# Nanobody mutants against a DUF6673 family protein

The target was a DUF6673 family protein from *Faecalitalea cylindroides*.

Target sequence: MKTKINGKNISFNMYDMKDAKKYEDALKVLSEEEQAIQSSVAKMEDEEISMFVFLEKQINMIKKFFISTTGVDVIGDCTDLLAAREMYDQLLKAIKSDQKKIAPFSTKRIH

Starting nanobody, numbered sequentially rather than by an antibody scheme: QVQLVESGGGLVQPGRSLRLSCAASGYPVYLLRSAWYRQAPGKQRELVASISMSGSINYADSVKGRFTISRDNGKNTVYLQMNSLKPEDTAVYYCNVFVNKYWGQGTQVTVSS

Predicted structure:
């Protein structure tokens, strides 16, 4: 598929083994970083969770996901976590939309 | 300030269904992992189901095929659909979002004849 997110052109083909591998690896890293952020805040225990550090970690996690999947730093200088999350959701919707275009052939397969 | 409100618990007969809801305010439930935990009398709190920011879902073996976790980002709410309930599912169910730091008050689920 091809799409534009935050003014940058993105291409991704879920049926290309190289792109599928990038996507799978990026999801594993995302899961690990999600857990690391959650563990980091739990250890702080009310000591003074810096909102800046919390926002920065999440934006950087999303930035890394875009670079790993698409090779493009789509997030760039974005400092708004909810805007960055919306861009992430746009990418996932575009990838899933391509899968739906082919799903009817997959569901007719008998095993 | 993050607030969580669980609802949907109750007393039901075995084999029936319940749908638990966790309404959150002050934190978008989709930013990080959301989870449902439960604690039965005399037992430690255990993970029942979780859904990550990517939508990856995990279930405890004891509930696989019977329970479904989901979230509605527009309502900022996490759900637990519980089908084919068994007496062993009797517990207080807790919603947890963000990081194991924010917990709701819990909702009681009782499954008995």
């Amino acid at each position: 598929m091809k799409t534009k997110i935050n003014g940058k052109n993105i291409s991704f083909n879920m049926y290309d083994m190289k792109d599928a591998k990038k996507y799978e690896d990026a999801l594993k890293v995302l899961s690990e970083e999600e857990q690391a952020i959650q563990s980091s805040v739990a250890k702080m225990e009310d000591e003074e969770i810096s909102m800046f550090v919390f926002l920065e970690k999440q934006i950087n996690m999303i930035k890394k996901f875009f670079i790993s999947t698409t090779g493009v730093d789509v997030i760039g200088d974005c400092t708004d976590l909810l805007a960055a999350r919306e861009m992430y959701d746009q990418l996932l919707k575009a990838i899933k939309s391509d899968q739906k275009k082919i799903a009817p052939f997959s569901t007719k397969r008998i095993h | 300030q993050v607030q969580l409100v669980e609802s949907g618990g109750g007393l039901v007969q075995p084999g029936r269904s319940l749908r638990l809801s966790c309404a959150a305010s002050g934190y978008p439930v989709y930013l990080l992992r959301s989870a449902w935990y439960r604690q039965a009398p005399g037992k430690q709190r255990e993970l029942v189901a979780s859904i990550s920011m990517s939508g990856s879902i995990n279930y405890a073996d004891s509930v696989k095929g019977r329970f479904t976790i989901s979230r509605d980002n527009g309502k900022n709410t996490v759900y637990l659909q519980m089908n084919s309930l068994k007496p062993e599912d009797t517990a207080v169910y807790y919603c947890n979002v963000f990081v194991n730091k924010y917990w709701g008050q819990g909702t009681q689920v009782t499954v008995s004849s």

All structures and binding calls here were predicted, not measured.

## Y27K, R33N, S54A

Predicted engagement of the target by this mutant intensified. In CDR1, residue 27 moved from target F54 to M51, while N33 kept the backbone hydrogen bonds to target E34 and Q38 without arginine's salt bridge. In CDR2, A54 packed against target S31. The pose shifted, bringing binder Y30 onto target F54 and L55, so no single mutation could be credited. This became the baseline.

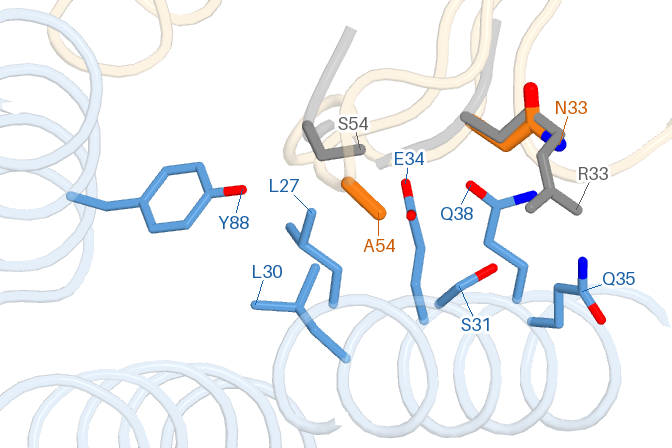
R33N and S54A near target S31, E34 and Q38, with old side chains gray, new ones orange and target residues blue. These views use one predicted model apiece and draw its polar contacts as dashes; a bond that most other predictions lack is treated as absent in the text.

## P28W, Y30W

This mutant was a weaker predicted binder than the baseline. In CDR1, P28 had touched target I49, and Y30 had rested against target M51, F54, L55, L81 and L82. No reliable pose emerged, perhaps because the tryptophans were too bulky for this hydrophobic patch.

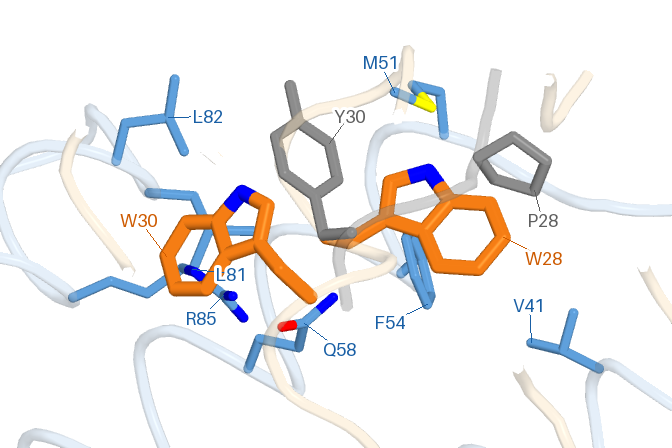
P28W and Y30W laid onto the baseline pose near target M51, F54 and L81.

## L32V, N33P, A54S

These substitutions sharply reduced predicted affinity, and the model found no convincing placement. Binder L32 had packed against target E34, I37, Q38 and Q58. Valine is shorter, and proline lacks an amide hydrogen, which may have disturbed N33's backbone bonds. A54S reversed an earlier mutation beside target S31.

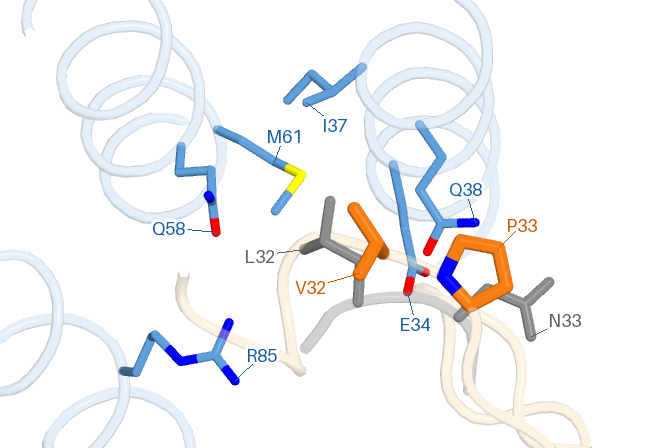
L32V and N33P laid onto the baseline pose near target E34, I37 and Q38.

## P28K, Y30H, F98M

The predicted call on this mutant was much reduced binding. The CDR1 mutations put more polar side chains where nonpolar target residues had been covered, and CDR3 lost the ring that lay against target Q38, V41 and F54. Poorer packing was plausible, although the pose was too uncertain to show it.

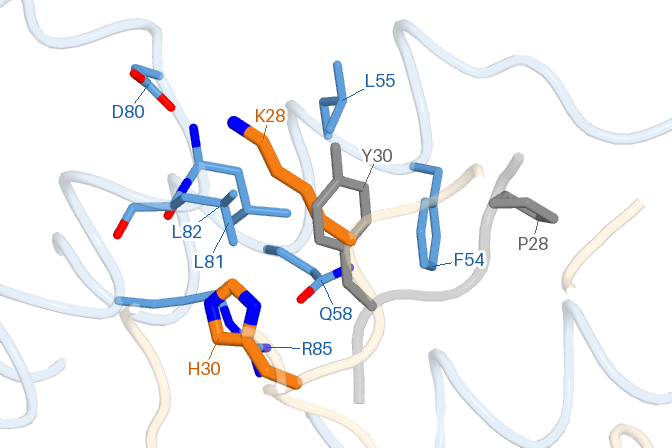
P28K and Y30H laid onto the baseline pose near target F54, L55 and L81.

## Y30W, L31W, N33S

With these mutations in place, the target was predicted to be engaged worse than by the baseline. Binder L31 and N33 had made backbone hydrogen bonds, to target R85 and to target E34 and Q38 respectively. Adjacent tryptophans may have distorted that stretch of CDR1, but no dependable pose resulted.

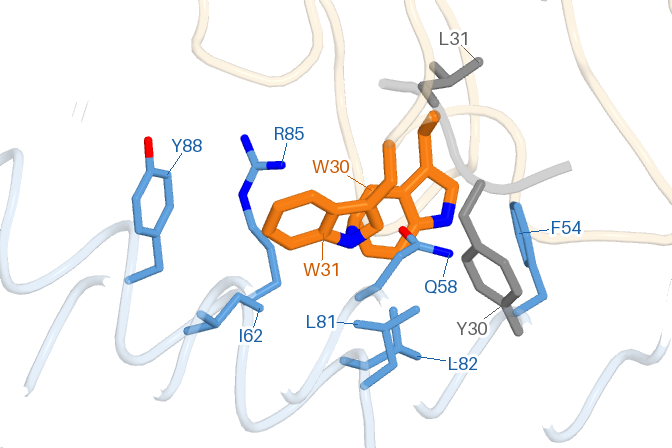
Y30W and L31W near target F54, L81, L82 and R85.

## K27Y, Y30S, S56R

Predicted engagement waned steeply, leaving the binding mode unresolved. Binder K27 had touched target M51, while S56 in CDR2 had no regular partner. Serine at 30 was probably too small to cover the hydrophobic patch as tyrosine had, though its effect was not isolated.

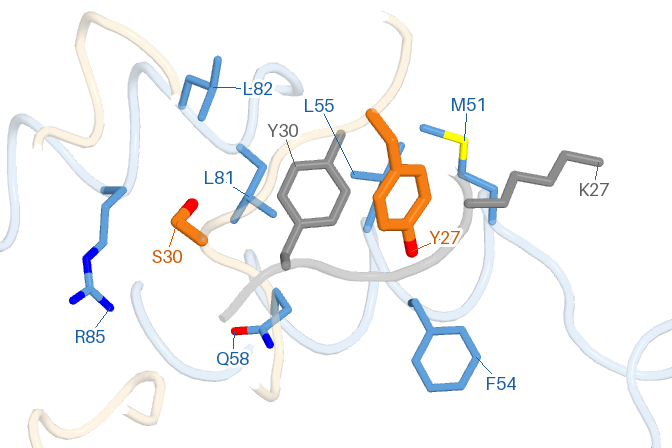
K27Y and Y30S near target M51, F54 and L55.

## Y30R, F98Y

This mutant was a far weaker predicted binder than the baseline and had no trustworthy pose. Both binder rings had flanked target F54. Arginine brought a charge to a nonpolar patch near target R85, and tyrosine added a hydroxyl at 98; either could have been costly to bury.

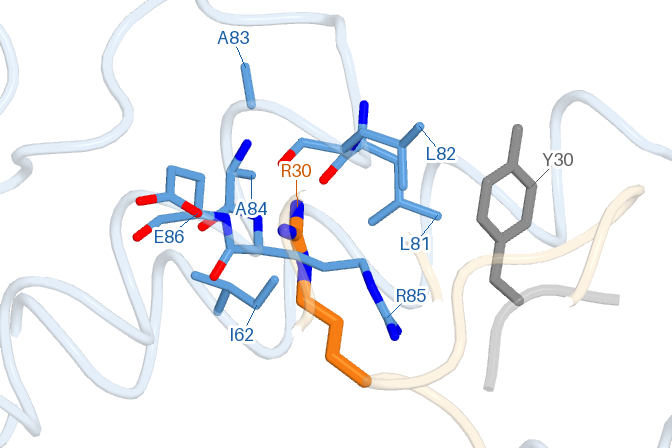
Y30R laid onto the baseline pose near target L81, L82 and R85.

## L32D, S52R

These substitutions greatly reduced predicted affinity, and the complex could not be modelled reliably. Aspartate replaced a leucine packed against target E34 and I37, suggesting charge repulsion and lost hydrophobic contact. Binder S52 had only grazed target E34, and any attraction from arginine evidently did not rescue the mutant.

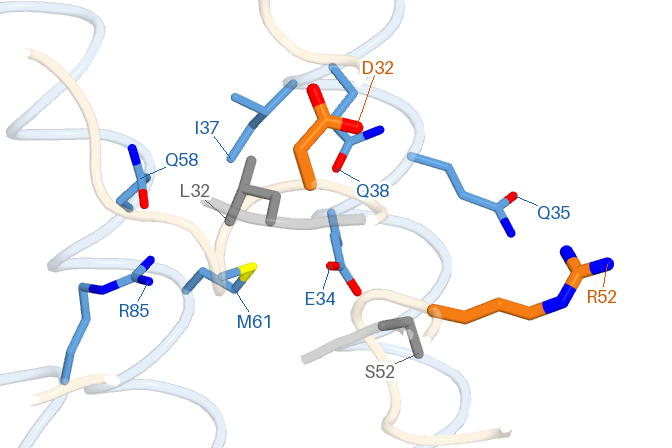
L32D and S52R laid onto the baseline pose near target E34, I37 and Q38.

## P28L, L31S, F98Y

The prediction here was a large loss of binding, without a settled pose. Replacing binder P28, beside target I49, and L31, backbone-bonded to target R85, may have loosened CDR1. F98Y again added polarity near target V41 and F54.

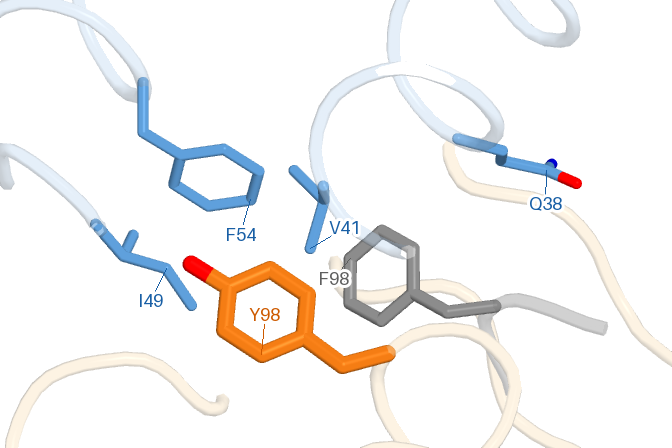
F98Y near target Q38, V41, I49 and F54.

## Y30L, F98N, K101F

With these mutations, modelled engagement was much worse than the baseline's. In CDR3, K101 had formed a salt bridge with target D46 and a hydrogen bond to the target M44 backbone, neither possible for a phenylalanine side chain. Both rings flanking target F54 also disappeared. No credible pose remained to separate these effects.

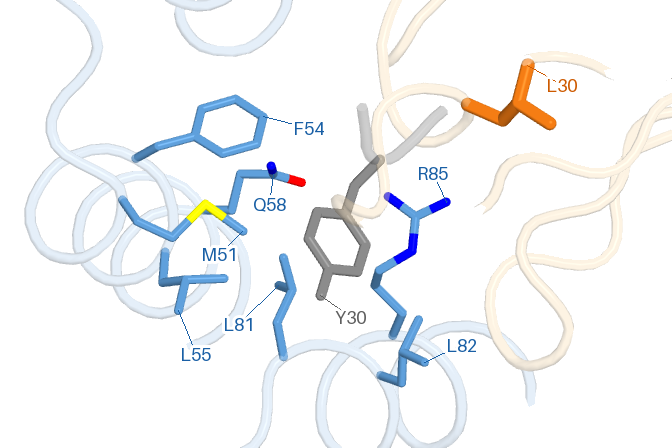
Y30L laid onto the baseline pose near target M51, F54 and L55.

## L32I, M53F, K101E

Predicted engagement fell heavily, and the nanobody's position was uncertain. L32I changed the branching beside target I37 and Q38, while M53F put a ring in CDR2 where methionine had met target L30, M61, I62 and Y88. The charge reversal at binder 101, facing target D46, was the most obvious suspect.

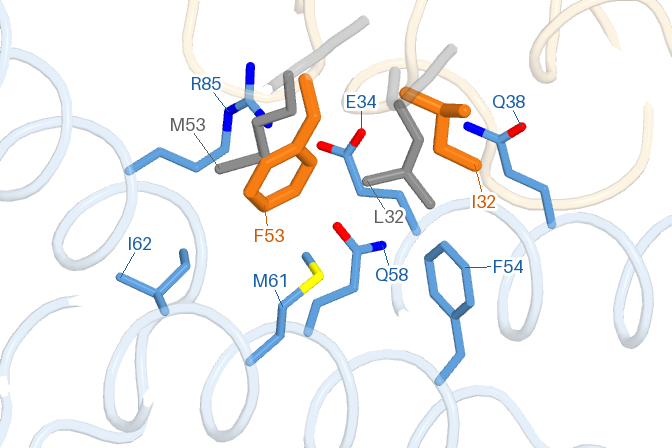
L32I and M53F near target E34, Q58, M61 and I62.

## L31F, M53F, V99K

This mutant was a stronger predicted binder than the baseline and replaced it. Binder F53 packed against target L30, E34, Q58, M61 and I62, suggesting that a ring suited this largely hydrophobic site and that M53F alone did not explain the previous loss. In CDR3, K99 gained packing and a backbone hydrogen bond with target Q38, which valine had only brushed. Binder F31 lost leucine's backbone bond to target R85. The pose shifted again, taking binder Y30 off target F54 and L55.

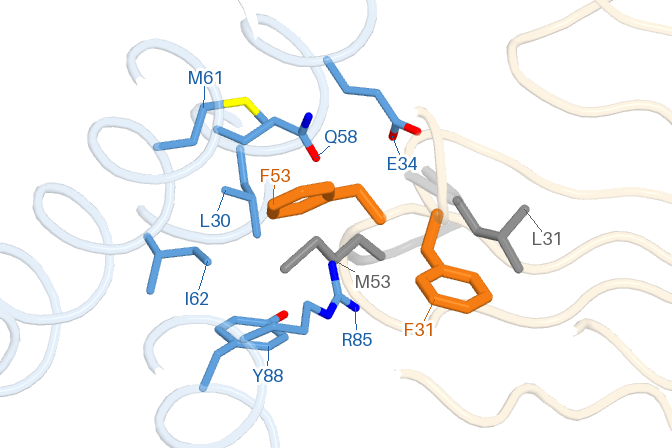
L31F and M53F near target L30, M61, I62 and R85.

## Y30I, S34T

These substitutions greatly enhanced predicted affinity and were carried into the baseline. Neither CDR1 position contacted the target consistently, before or after. Elsewhere, binder Q1 gained a hydrogen bond to target E47, and binder F98 gained target E34 while leaving V41. The contacts did not explain so large a gain; the beta-branched side chains may have acted through loop shape.

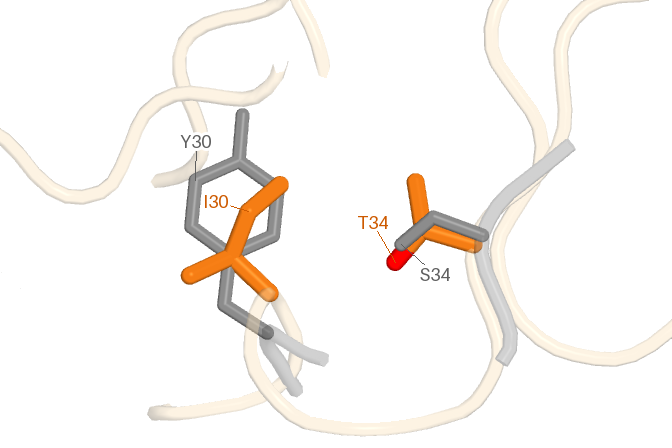
Y30I and S34T, with no target residue close enough to be drawn.

## K27Y, A54S, K99A

The predicted call was much weaker binding. Binder Y27 packed against target I49, M51 and F54 but gave up lysine's salt bridge and hydrogen bond with target D46. Binder Q1 and V2 also lost target E47 and D46. Contacts at binder 54 and 99 were unchanged, so release of this acidic patch seemed the likeliest cause.

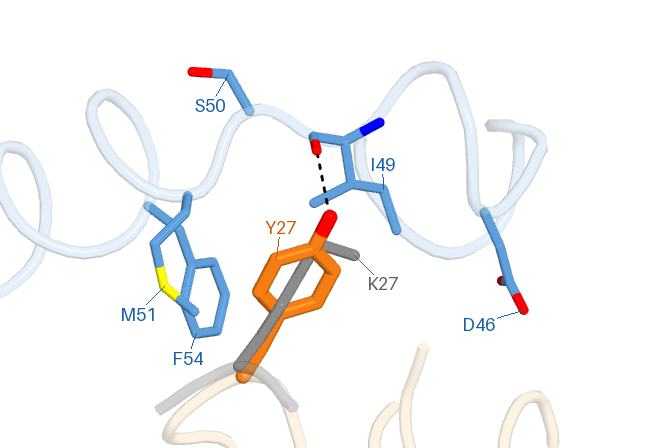
K27Y near target D46, I49, M51 and F54.

## P28L, I57W, F98Q

With these mutations, predicted engagement was far worse than the baseline's, and no clear pose formed. Binder P28 had by now settled against target M51, F54, L55 and L81, and F98 against target E34, I37 and Q38. Both fits were probably disturbed. I57W added bulk in CDR2, where isoleucine had scarcely reached target R109.

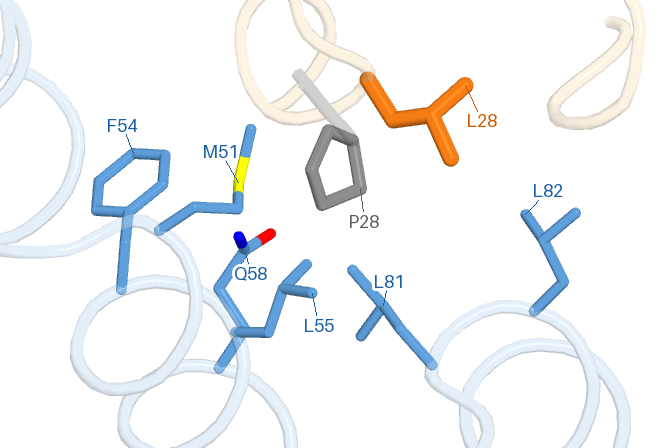
P28L near target M51, F54, L55 and L81.

## F31M, L32H

Predicted engagement waned markedly. Binder M31 kept phenylalanine's packing on target L81 and R85, and H32 added hydrogen bonds to target E34 and Q58. However, binder K27 lost target F54, and P28 lost target L55 and its backbone bond to Q58. The new polar contacts may have come at the expense of CDR1's overall seating.

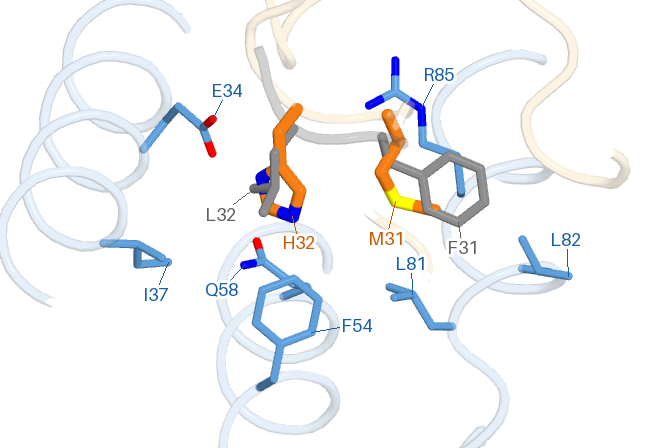
F31M and L32H near target E34, Q58, L81 and R85.

## G26A, P28L, S56K

This mutant was a much weaker predicted binder than the baseline. Binder L28 only skimmed target F54, losing proline's broad packing, and A26 and K56 found no lasting partners. The binder's N-terminus also left target D46 and E47. Proline's compact, rigid ring probably mattered more than hydrophobicity alone.

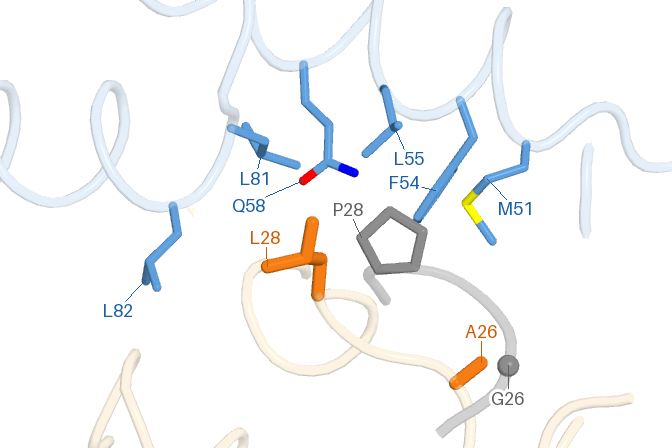
G26A and P28L near target M51, F54 and L55.

## What the predictions favored

The best design carried Y27K, Y30I, L31F, R33N, S34T, M53F, S54A and V99K. It had a confidently modelled interface and far better predicted binding than the start.

Final sequence: QVQLVESGGGLVQPGRSLRLSCAASGKPVIFLNTAWYRQAPGKQRELVASISFAGSINYADSVKGRFTISRDNGKNTVYLQMNSLKPEDTAVYYCNVFKNKYWGQGTQVTVSS

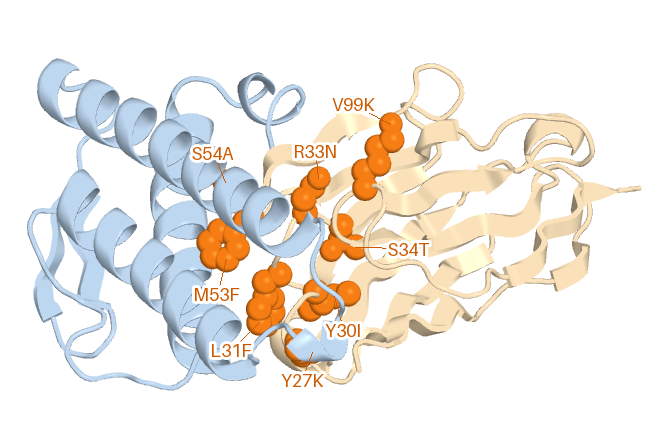
The final complex, with the target pale blue, the binder pale orange and side chains that differ from the start as orange spheres.

The predictions favored nonpolar side chains at the core: proline at binder 28 against target M51, F54, L55 and L81, phenylalanine at 53 against target L30, M61 and I62, and phenylalanine at 98 against target I37 and Q38. Binder F31 covered target L81 and R85, and L32 met target Q58. Backbone hydrogen bonds tied binder N33 and F53 to target E34, and A54 to target Y88.

The target's edge favored lysines and hydrogen bonding. Binder K27 paired with target D46, supported by Q1, V2 and Y102 around target D46 and E47, while K101 bonded to the target backbone at V41 and M44.

The models argued against replacing binder P28, L32, N33, F98 or K101, or restoring tyrosine at 27. Position 30 seemed to depend on pose: every replacement accompanied a loss while it packed on the target, but isoleucine accompanied a large gain once it had moved away. Every mutant combined mutations, so these individual preferences remained inferences.